Side-chain replacements in a minibinder against a bacterial MmcQ-like protein

The starting design was a 78-residue helical minibinder that sat against a bacterial MmcQ-like protein, mainly through its first two helices. All structures and binding outcomes here are predictions, with no experimental measurements behind them.

Target sequence: MLQQEIEDYLDLFPEAESGYPFGPEARVYKVLGKMFALLAIHRGELSMTVKGTPADNELLVSQFKGIIPGYHMNKQHWVTVSLESDVNDGMIRDLAAQSYKLVVSTLPKAQQKRLQLLGA

Starting design: SQERLDELDDRLSALVSRQQKKEGISDDKLDDFYLELLEAGQKGVEAARKVAAKYFPNASDEILEEQARLIREMREEQ

The predicted pose of the binder on its target:
């Protein structure tokens, strides 16, 4: 998956904002102050770090060469997914969407309801 | 090198996981910690140490300094 394609997709999530809080090496995507995706080069490959359940993440790491436990994050709840390896574009998109949903579920209920009204 | 970065990341992860268990820090707070720690590491070891102390108020000075040094070393290796 190309960098512009994943950036365009991540920009579509309701209230998604991004920035470079620790320099141009990593682009961090947040919803209402909580990170749901990070784009960076890892091991020479464009990679996306996203949140998942520990059970799902364990399976993903075991099934895909291009998925490792989250780099610089809680390794039980985050995975780093190479966009240049054995994970197809549809799955990359699904993992981003699942991360967004999980992160939104941790927000205060009023914020969750607002995001639902905006199409989340 | 990538091998050095992976080693530093593993060491930080192990140290943070042990301290999380000791202090009962929630997984949500740990997500916030990592992001703030990464950001503070851009500013220097002192800023990173302040973030570590904010999230782990019962950690020894040695643990706080090691967390801060590890994130700083990872930045320098990149």
């Amino acid at each position: 998956m190309l960098q512009q394609e994943i950036e365009d997709y991540l920009d579509l999530f309701p209230e998604a904002e991004s920035g470079y809080p620790f320099g141009p090496e990593a682009r961090v995507y947040k919803v209402l102050g909580k990170m749901f995706a990070l784009l960076a080069i890892h091991r020479g490959e464009l990679s996306m770090t996203v949140k998942g359940t520990p059970a799902d993440n364990e399976l993903l790491v075991s099934q895909f060469k291009g998925i490792i436990p989250g780099y610089h994050m809680n390794k039980q709840h985050w995975v780093t997914v190479s966009l240049e390896s054995d994970v197809n574009d549809g799955m990359i998109r699904d993992l981003a969407a699942q991360s967004y949903k999980l992160v939104v579920s941790t927000l205060p209920k009023a914020q969750q309801k607002r995001l639902q009204l905006l199409g989340a | 090198s990538q091998e050095r970065l992976d080693e530093l990341d593993d060491r930080l992860s192990a140290l943070v996981s042990r301290q999380q268990k000791k202090e009962g820090i929630s997984d949500d707070k740990l997500d916030d910690f990592y992001l703030e720690l990464l950001e503070a590491g851009q500013k220097g070891v002192e800023a990173a140490r302040k973030v570590a102390a904010k999230y782990f108020p019962n950690a020894s000075d040695e643990i706080l300094e090691e967390q801060a040094r590890l994130i700083r070393e990872m930045r320098e290796e990149q």

On the binder's first helix, Asp6 formed a salt bridge with target Arg43, while Asp9 lay against a target loop at Tyr71, His72 and Lys75. On the second helix, Asp31 engaged target Lys51 and Trp78, and Asp32 paired with target Lys34. Farther along, binder Leu35 and Leu38 covered a largely nonpolar surface around target Phe22. Each trial was made on the running best, initially this design.

The first trial combined Ser13Arg and Asp32Tyr. Judged against the running best, the variant's predicted hold on the target was far looser. Binder Ser13 had rested against target Lys75, and Asp32 had paired with target Lys34. The variant could not be placed reliably, so its contacts were unknown. Adding positive charge beside one lysine and removing negative charge beside another may both have been costly.

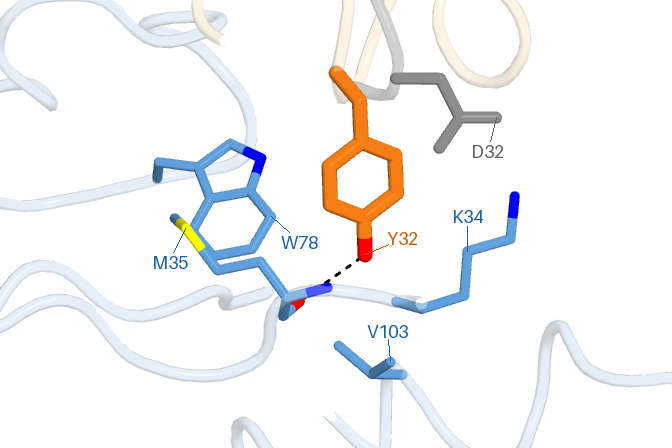
Asp32Tyr near target Lys34, Met35 and Trp78, with the old side chain in gray, the new one in orange and target residues in blue. Each close-up shows one of several predicted models, with close polar atoms joined by dashes; the text counts only contacts that most of the models share.

Trial 2 made Leu5Ile, Asp9Thr and Ser13Ala, and predicted affinity fell sharply. Binder Asp9 had formed a hydrogen bond to the backbone of target His72 and a salt bridge with target Lys75, whereas the neutral threonine only grazed that loop. Ala13 had no lasting contact. Closer packing of Ile5 on target Tyr71 and a new salt bridge from binder Glu39 to target Lys30 apparently did not compensate.

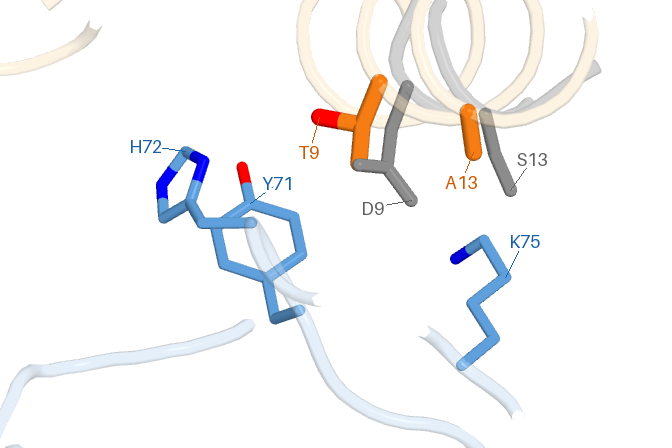
Asp9Thr and Ser13Ala beside target Tyr71, His72 and Lys75.

Trial 3 paired Leu35Val with Glu39Leu, which the calculations indicated disfavored complex formation. Binder Leu35 had reached target Phe22, Val28 and Met35, but the shorter valine reached only Met35. Leu39 kept the contact with target Pro21 and added Phe22, and binder Gln2 gained a hydrogen bond to target Tyr71. The reduced packing at position 35 may have outweighed these gains.

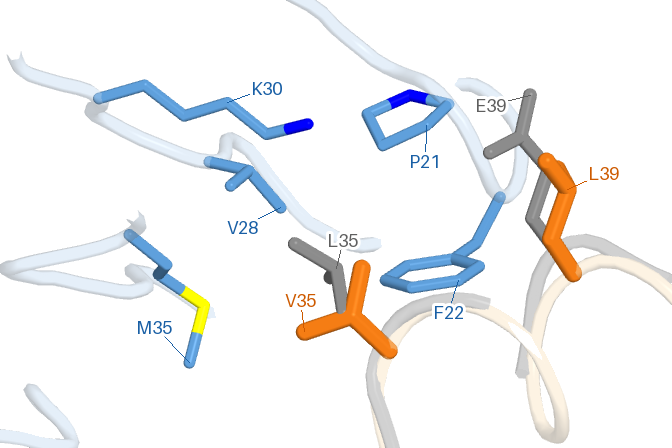
Leu35Val and Glu39Leu with target Pro21, Phe22, Val28 and Met35.

Trial 4 introduced Asp6Gln, Asp9Trp and Gln42Met, and the expected effect was much weaker binding. Binder Trp9 lay along target Tyr71, His72 and Met73, and Gln6 also touched Tyr71, but the salt bridges to target Arg43 and Lys75 were gone. Met42 stayed against target Phe22 without the former hydrogen bond. Added bulk seemed a poor substitute for charge pairing on the first helix.

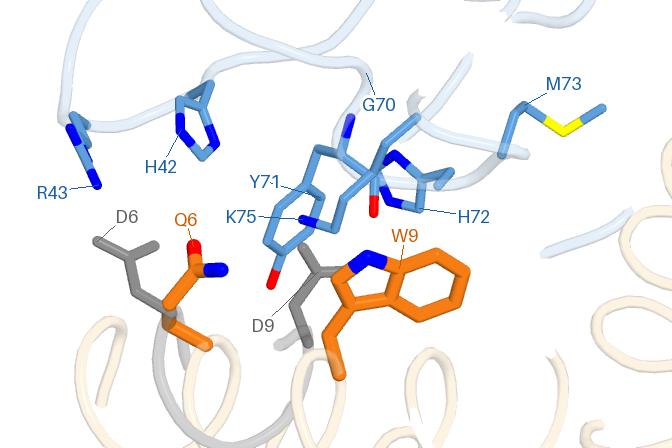
Asp9Trp and Asp6Gln among target Arg43, Tyr71, His72, Met73 and Lys75.

With Ser13Gln and Asp32Ala in trial 5, the modelled hold was looser than that of the running best. Binder Gln13 leaned on target Lys75 as the serine had, while Ala32 gave up the salt bridge to target Lys34. Binder Asp27 also lost its hydrogen bond to target Asn74. The missing charge at position 32 was a plausible cause, though it was not tested alone.

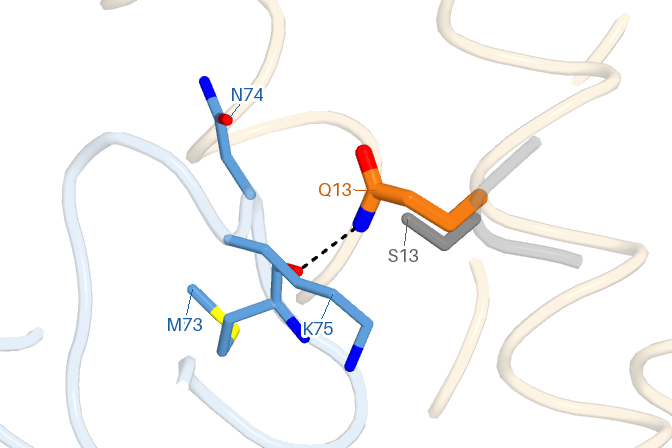
Ser13Gln next to target Met73, Asn74 and Lys75.

Trial 6 made Asp27Val and Gln42Ala, and predicted affinity rose. Binder Asp27 had hydrogen-bonded to target Asn74 and His77, and valine kept only the packing against His77. Ala42 lost the glutamine's hydrogen bond to the backbone of target Phe22 and scarcely reached that residue. These contacts did not explain the gain, although exposed hydrogen bonds often contribute little because water competes for them. Both replacements were carried forward in the new running best.

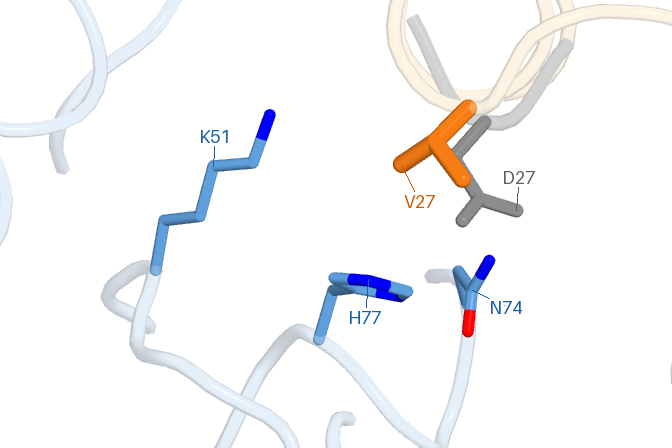
Asp27Val with target Lys51, Asn74 and His77.

Trial 7 tested Asp28Glu alone, and the calculations indicated that it was roughly neutral toward complex formation. In the running best, binder Asp28 had a backbone hydrogen bond with target Lys34, a salt bridge with target Lys51 and contact with target Thr106. Glutamate retained only the last, suggesting that those polar contacts added little. The replacement was not kept.

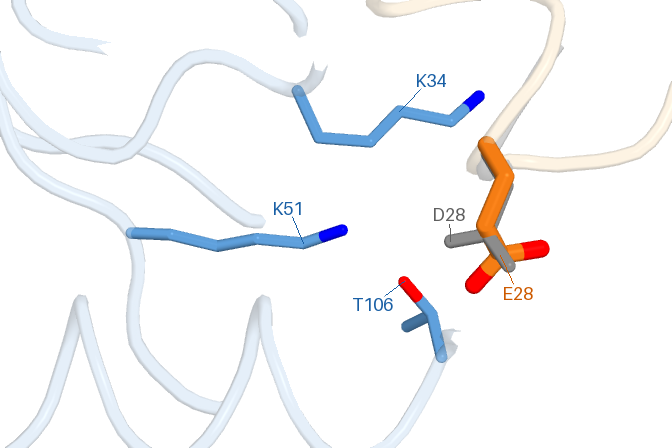
Asp28Glu near target Lys34, Lys51 and Thr106.

Trial 8 combined Asp6Trp and Asp31Leu, with binding expected to become much weaker. Binder Asp6 had paired with target Arg43, and Asp31 had paired with target Lys51 while hydrogen-bonding to target Trp78. No dependable binding arrangement emerged for the variant. Neither hydrophobic side chain could supply the lost charge, which probably mattered opposite these basic residues.

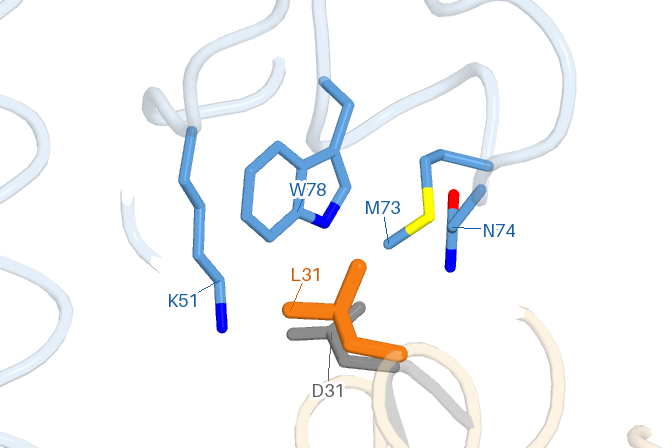
Asp31Leu, laid onto the earlier design's pose, beside target Lys51, Met73 and Trp78.

In trial 9, Leu35Gly alone left the predicted hold far looser than that of the running best. The leucine had nestled among target Phe22, Val28 and Met35, and glycine made no persistent contact. The likely cost was uncovering this hydrophobic patch, perhaps compounded by glycine's tendency to destabilize a helix.

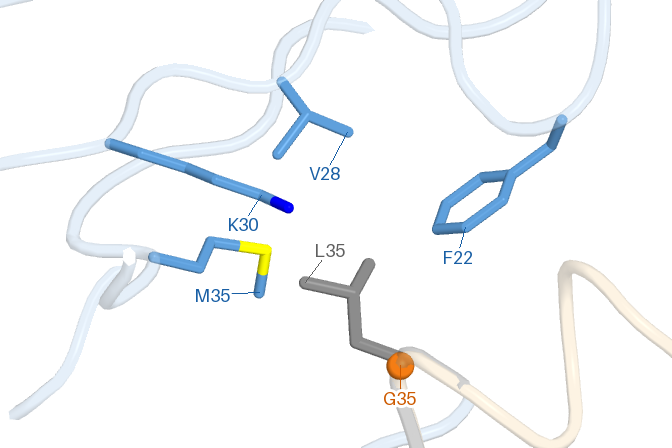
Leu35Gly opposite target Phe22, Val28, Lys30 and Met35.

Trial 10 made the single replacement Asp6Glu, and computed affinity went up. Both acids formed a salt bridge with target Arg43, so the partner was unchanged. Glutamate's extra methylene may have let the charge reach the arginine with better geometry. Glu6 became part of the running best.

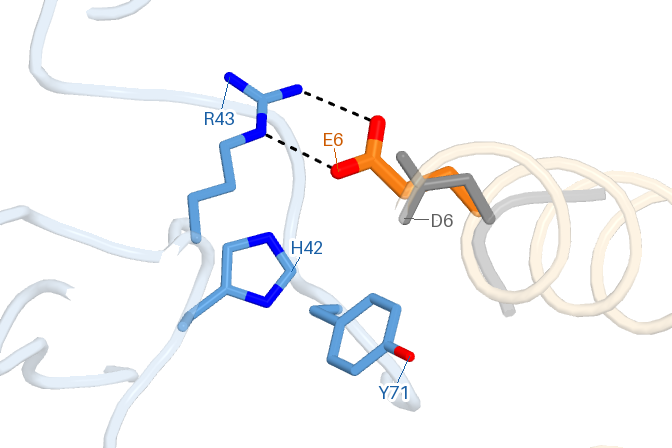
Asp6Glu with target His42, Arg43 and Tyr71.

Trial 11 brought together Arg11Glu, Tyr34Leu and Glu39Ile, which by calculation favored complex formation. Binder Leu34 stayed on target Met73 and Asn74 but no longer touched His72. Ile39 met target Pro21 and Phe22 as the glutamate had, offering a nonpolar surface that may have suited them better. Position 11 had no regular contact before or after.

Elsewhere, binder Glu6 gained packing and a hydrogen bond with target His42, while binder Asp31, Met74 and Arg75 lost contacts with target Met73, His72 and Phe22, respectively. No single replacement could be credited, and all three passed into the running best.

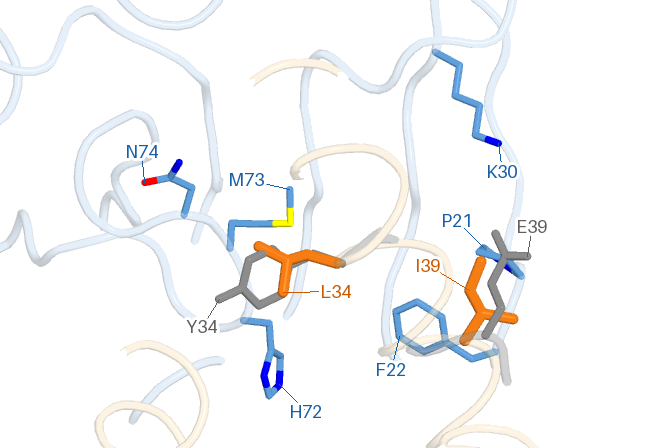
Tyr34Leu and Glu39Ile with target Pro21, Phe22, His72, Met73 and Asn74.

Trial 12 introduced Leu30Tyr, Asp31Val and Ala42Ile, and the predicted result was much weaker binding. Binder Leu30 had lain against target Asn74, Asp31 had engaged target Lys51 and Trp78, and Ala42 had just brushed target Phe22. The variant's position on the target was uncertain. Removing the acid at 31 was again a possible cause, as was crowding by the two larger side chains.

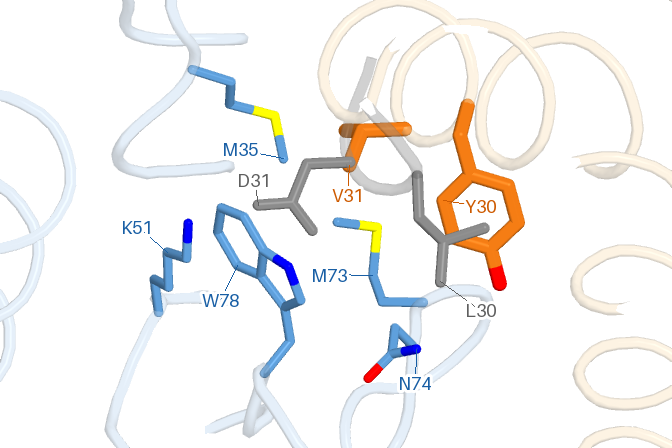
Asp31Val and Leu30Tyr near target Lys51, Asn74 and Trp78.

With Leu5Pro and Asp31Glu in trial 13, the computed hold was far looser than that of the running best. Binder Glu31 preserved the interactions with target Lys51 and Trp78, and position 5 still hardly touched target Tyr71. The losses lay elsewhere: binder Asp9 lost a hydrogen bond to target His72, and binder Asp10 and Asp28 lost salt bridges to target Lys75 and Lys34, respectively. Proline may have distorted the first helix, or the longer acid may have shifted the fit.

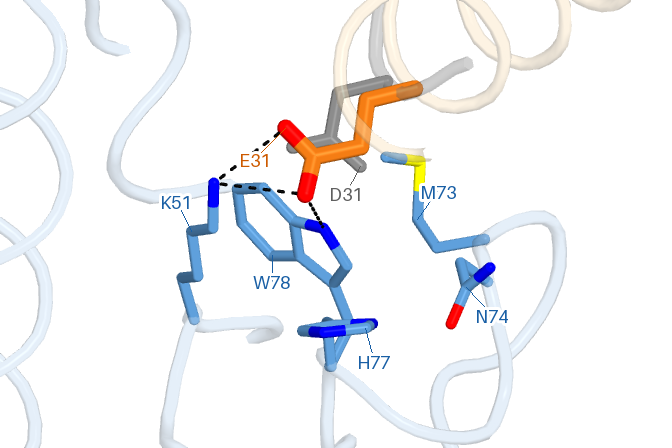
Asp31Glu among target Lys51, Met73, His77 and Trp78.

Trial 14 made Glu6Thr and Ser13Asn, and predicted affinity dropped steeply. Binder Thr6 offered target Arg43 a hydrogen bond in place of the salt bridge and lost touch with target His42. Asn13 remained against target Lys75 and added a hydrogen bond to the backbone of target Met73. That addition apparently could not offset the loss of reach and charge at position 6.

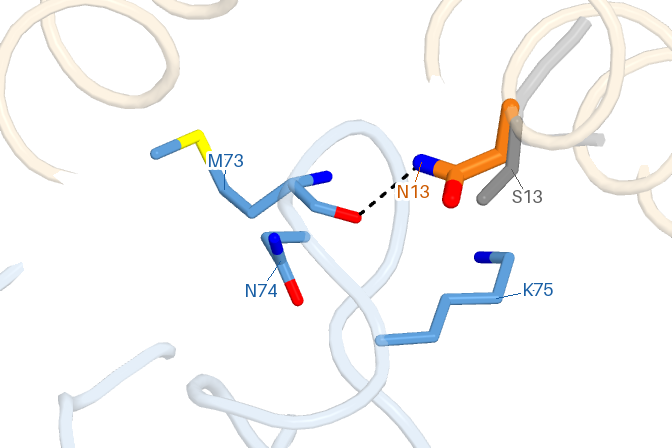
Ser13Asn beside target Met73, Asn74 and Lys75.

Trial 15 paired Asp10Tyr with Leu35Tyr, and the calculations indicated that complex formation was less favorable. Binder Tyr10 rested on target Lys75 without the aspartate's salt bridge. Tyr35 kept target Val28 and Met35 covered and added packing and a hydrogen bond with target Lys30. Binder Asp28 gained contact with target Thr106, while Gln2 left target Arg43. The lost charge pair may have been responsible, though a poorer fit of the ring at 35 could not be excluded.

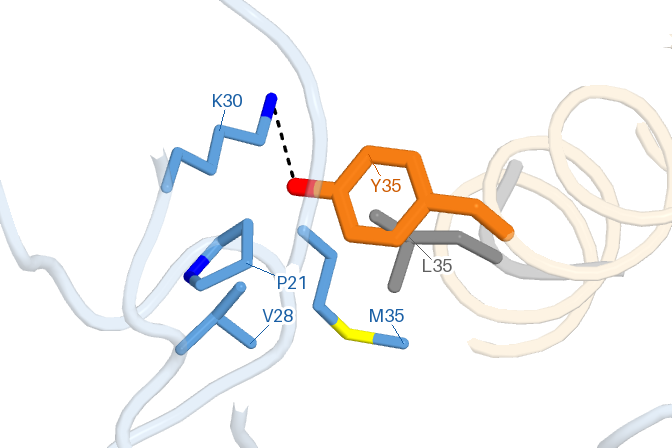
Leu35Tyr with target Pro21, Val28, Lys30 and Met35.

Trial 16 combined Gln2Lys, Asp28Gly and Asp31Pro, and binding was expected to weaken greatly. Binder Gln2 had touched target Arg43, and the two aspartates had paired with target Lys34 and Lys51. The modelling gave no trustworthy placement. Plausibly, the shift toward positive charge suited this basic surface poorly, and glycine and proline also unsettled the second helix.

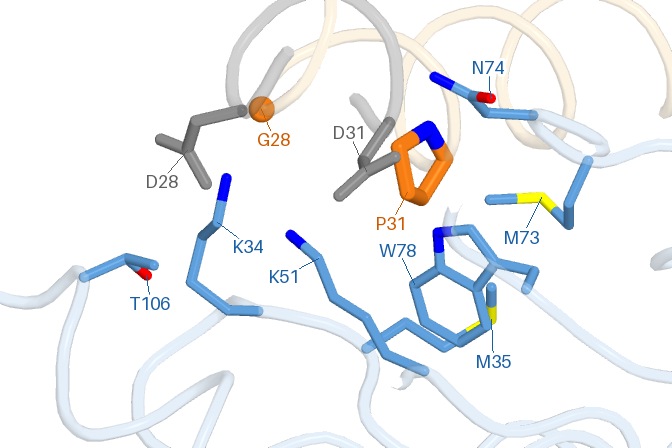
Asp31Pro and Asp28Gly, laid onto the earlier design's pose, near target Lys34, Lys51, Trp78 and Thr106.

In trial 17, Val27Asp and Met74Leu gave a far looser predicted hold than the running best. The restored binder Asp27 hydrogen-bonded to target His77, and Leu74, on the fourth helix, settled against target His72. However, binder Glu6 lost its contacts with target His42, and Asp10 lost its salt bridge to target Lys75. Together with trial 6, this suggested a preference for valine at 27, although neither trial isolated it.

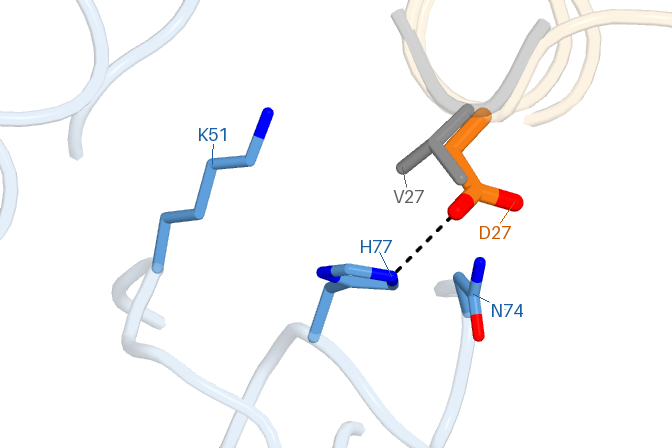
Val27Asp next to target Lys51, Asn74 and His77.

Trial 18 made Asp9Thr and Leu38Tyr, and computed affinity went far down. Binder Asp9 had hydrogen-bonded to target His72 and paired with target Lys75, while binder Leu38 had fitted against target Phe22 and His72. The new contacts could not be established because the variant had no reliable placement. Threonine may have failed to secure the loop, as in trial 2, and tyrosine may have been too large for the leucine's space.

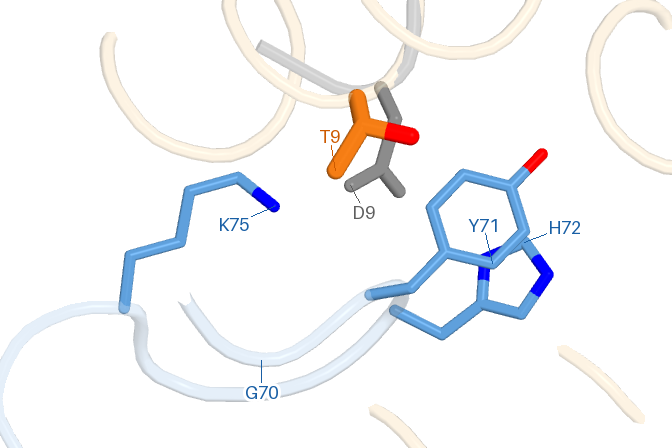
Asp9Thr, laid onto the earlier design's pose, with target Tyr71, His72 and Lys75.

The best design overall came from trial 11 and carried Asp6Glu, Arg11Glu, Asp27Val, Tyr34Leu, Glu39Ile and Gln42Ala. It was predicted to bind far better than the starting design, and its interface was modelled with confidence.

Final design: SQERLEELDDELSALVSRQQKKEGISVDKLDDFLLELLIAGAKGVEAARKVAAKYFPNASDEILEEQARLIREMREEQ

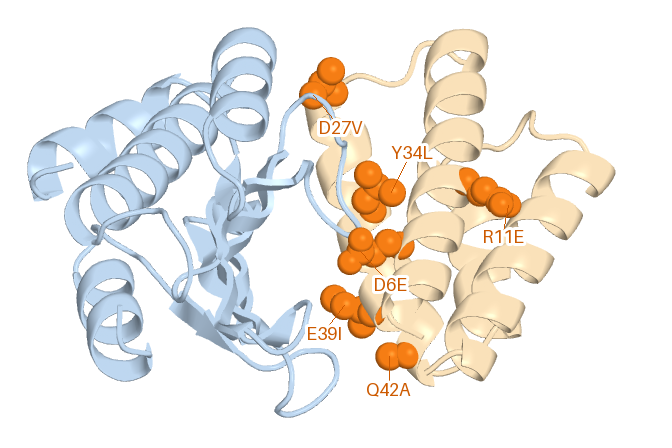
The whole final complex, with the target in pale blue, the binder in pale orange and the side chains that differ from the start as orange spheres.

The predictions favored a binder that set acids against the target's basic residues. On the first helix, that meant Glu6 facing target Arg43 and His42, with Asp9 and Asp10 at the target loop bearing Lys75. On the second, it meant Asp31 facing target Lys51 and Trp78, and Asp32 facing target Lys34. Glutamate's advantage at 6 was shown in isolation, whereas support for the other acids came from combined replacements. Position 28 accepted either acid.

The predictions also favored aliphatic side chains along the second helix. The clearest case was Leu35 over target Val28 and Met35. The best design also placed Val27 on target His77, Leu30 and Leu34 around target Asn74, and Leu38 and Ile39 around target Phe22, though their separate contributions were not established.

The changes to avoid, on these predictions, were removing the acids at 6, 9, 31 or 32, shrinking Leu35, and putting proline or glycine into the contacting helices. Every variant that replaced Ser13 also fared worse, always alongside other changes. A new hydrogen bond or a larger ring generally did not repay the loss of an existing charge pair.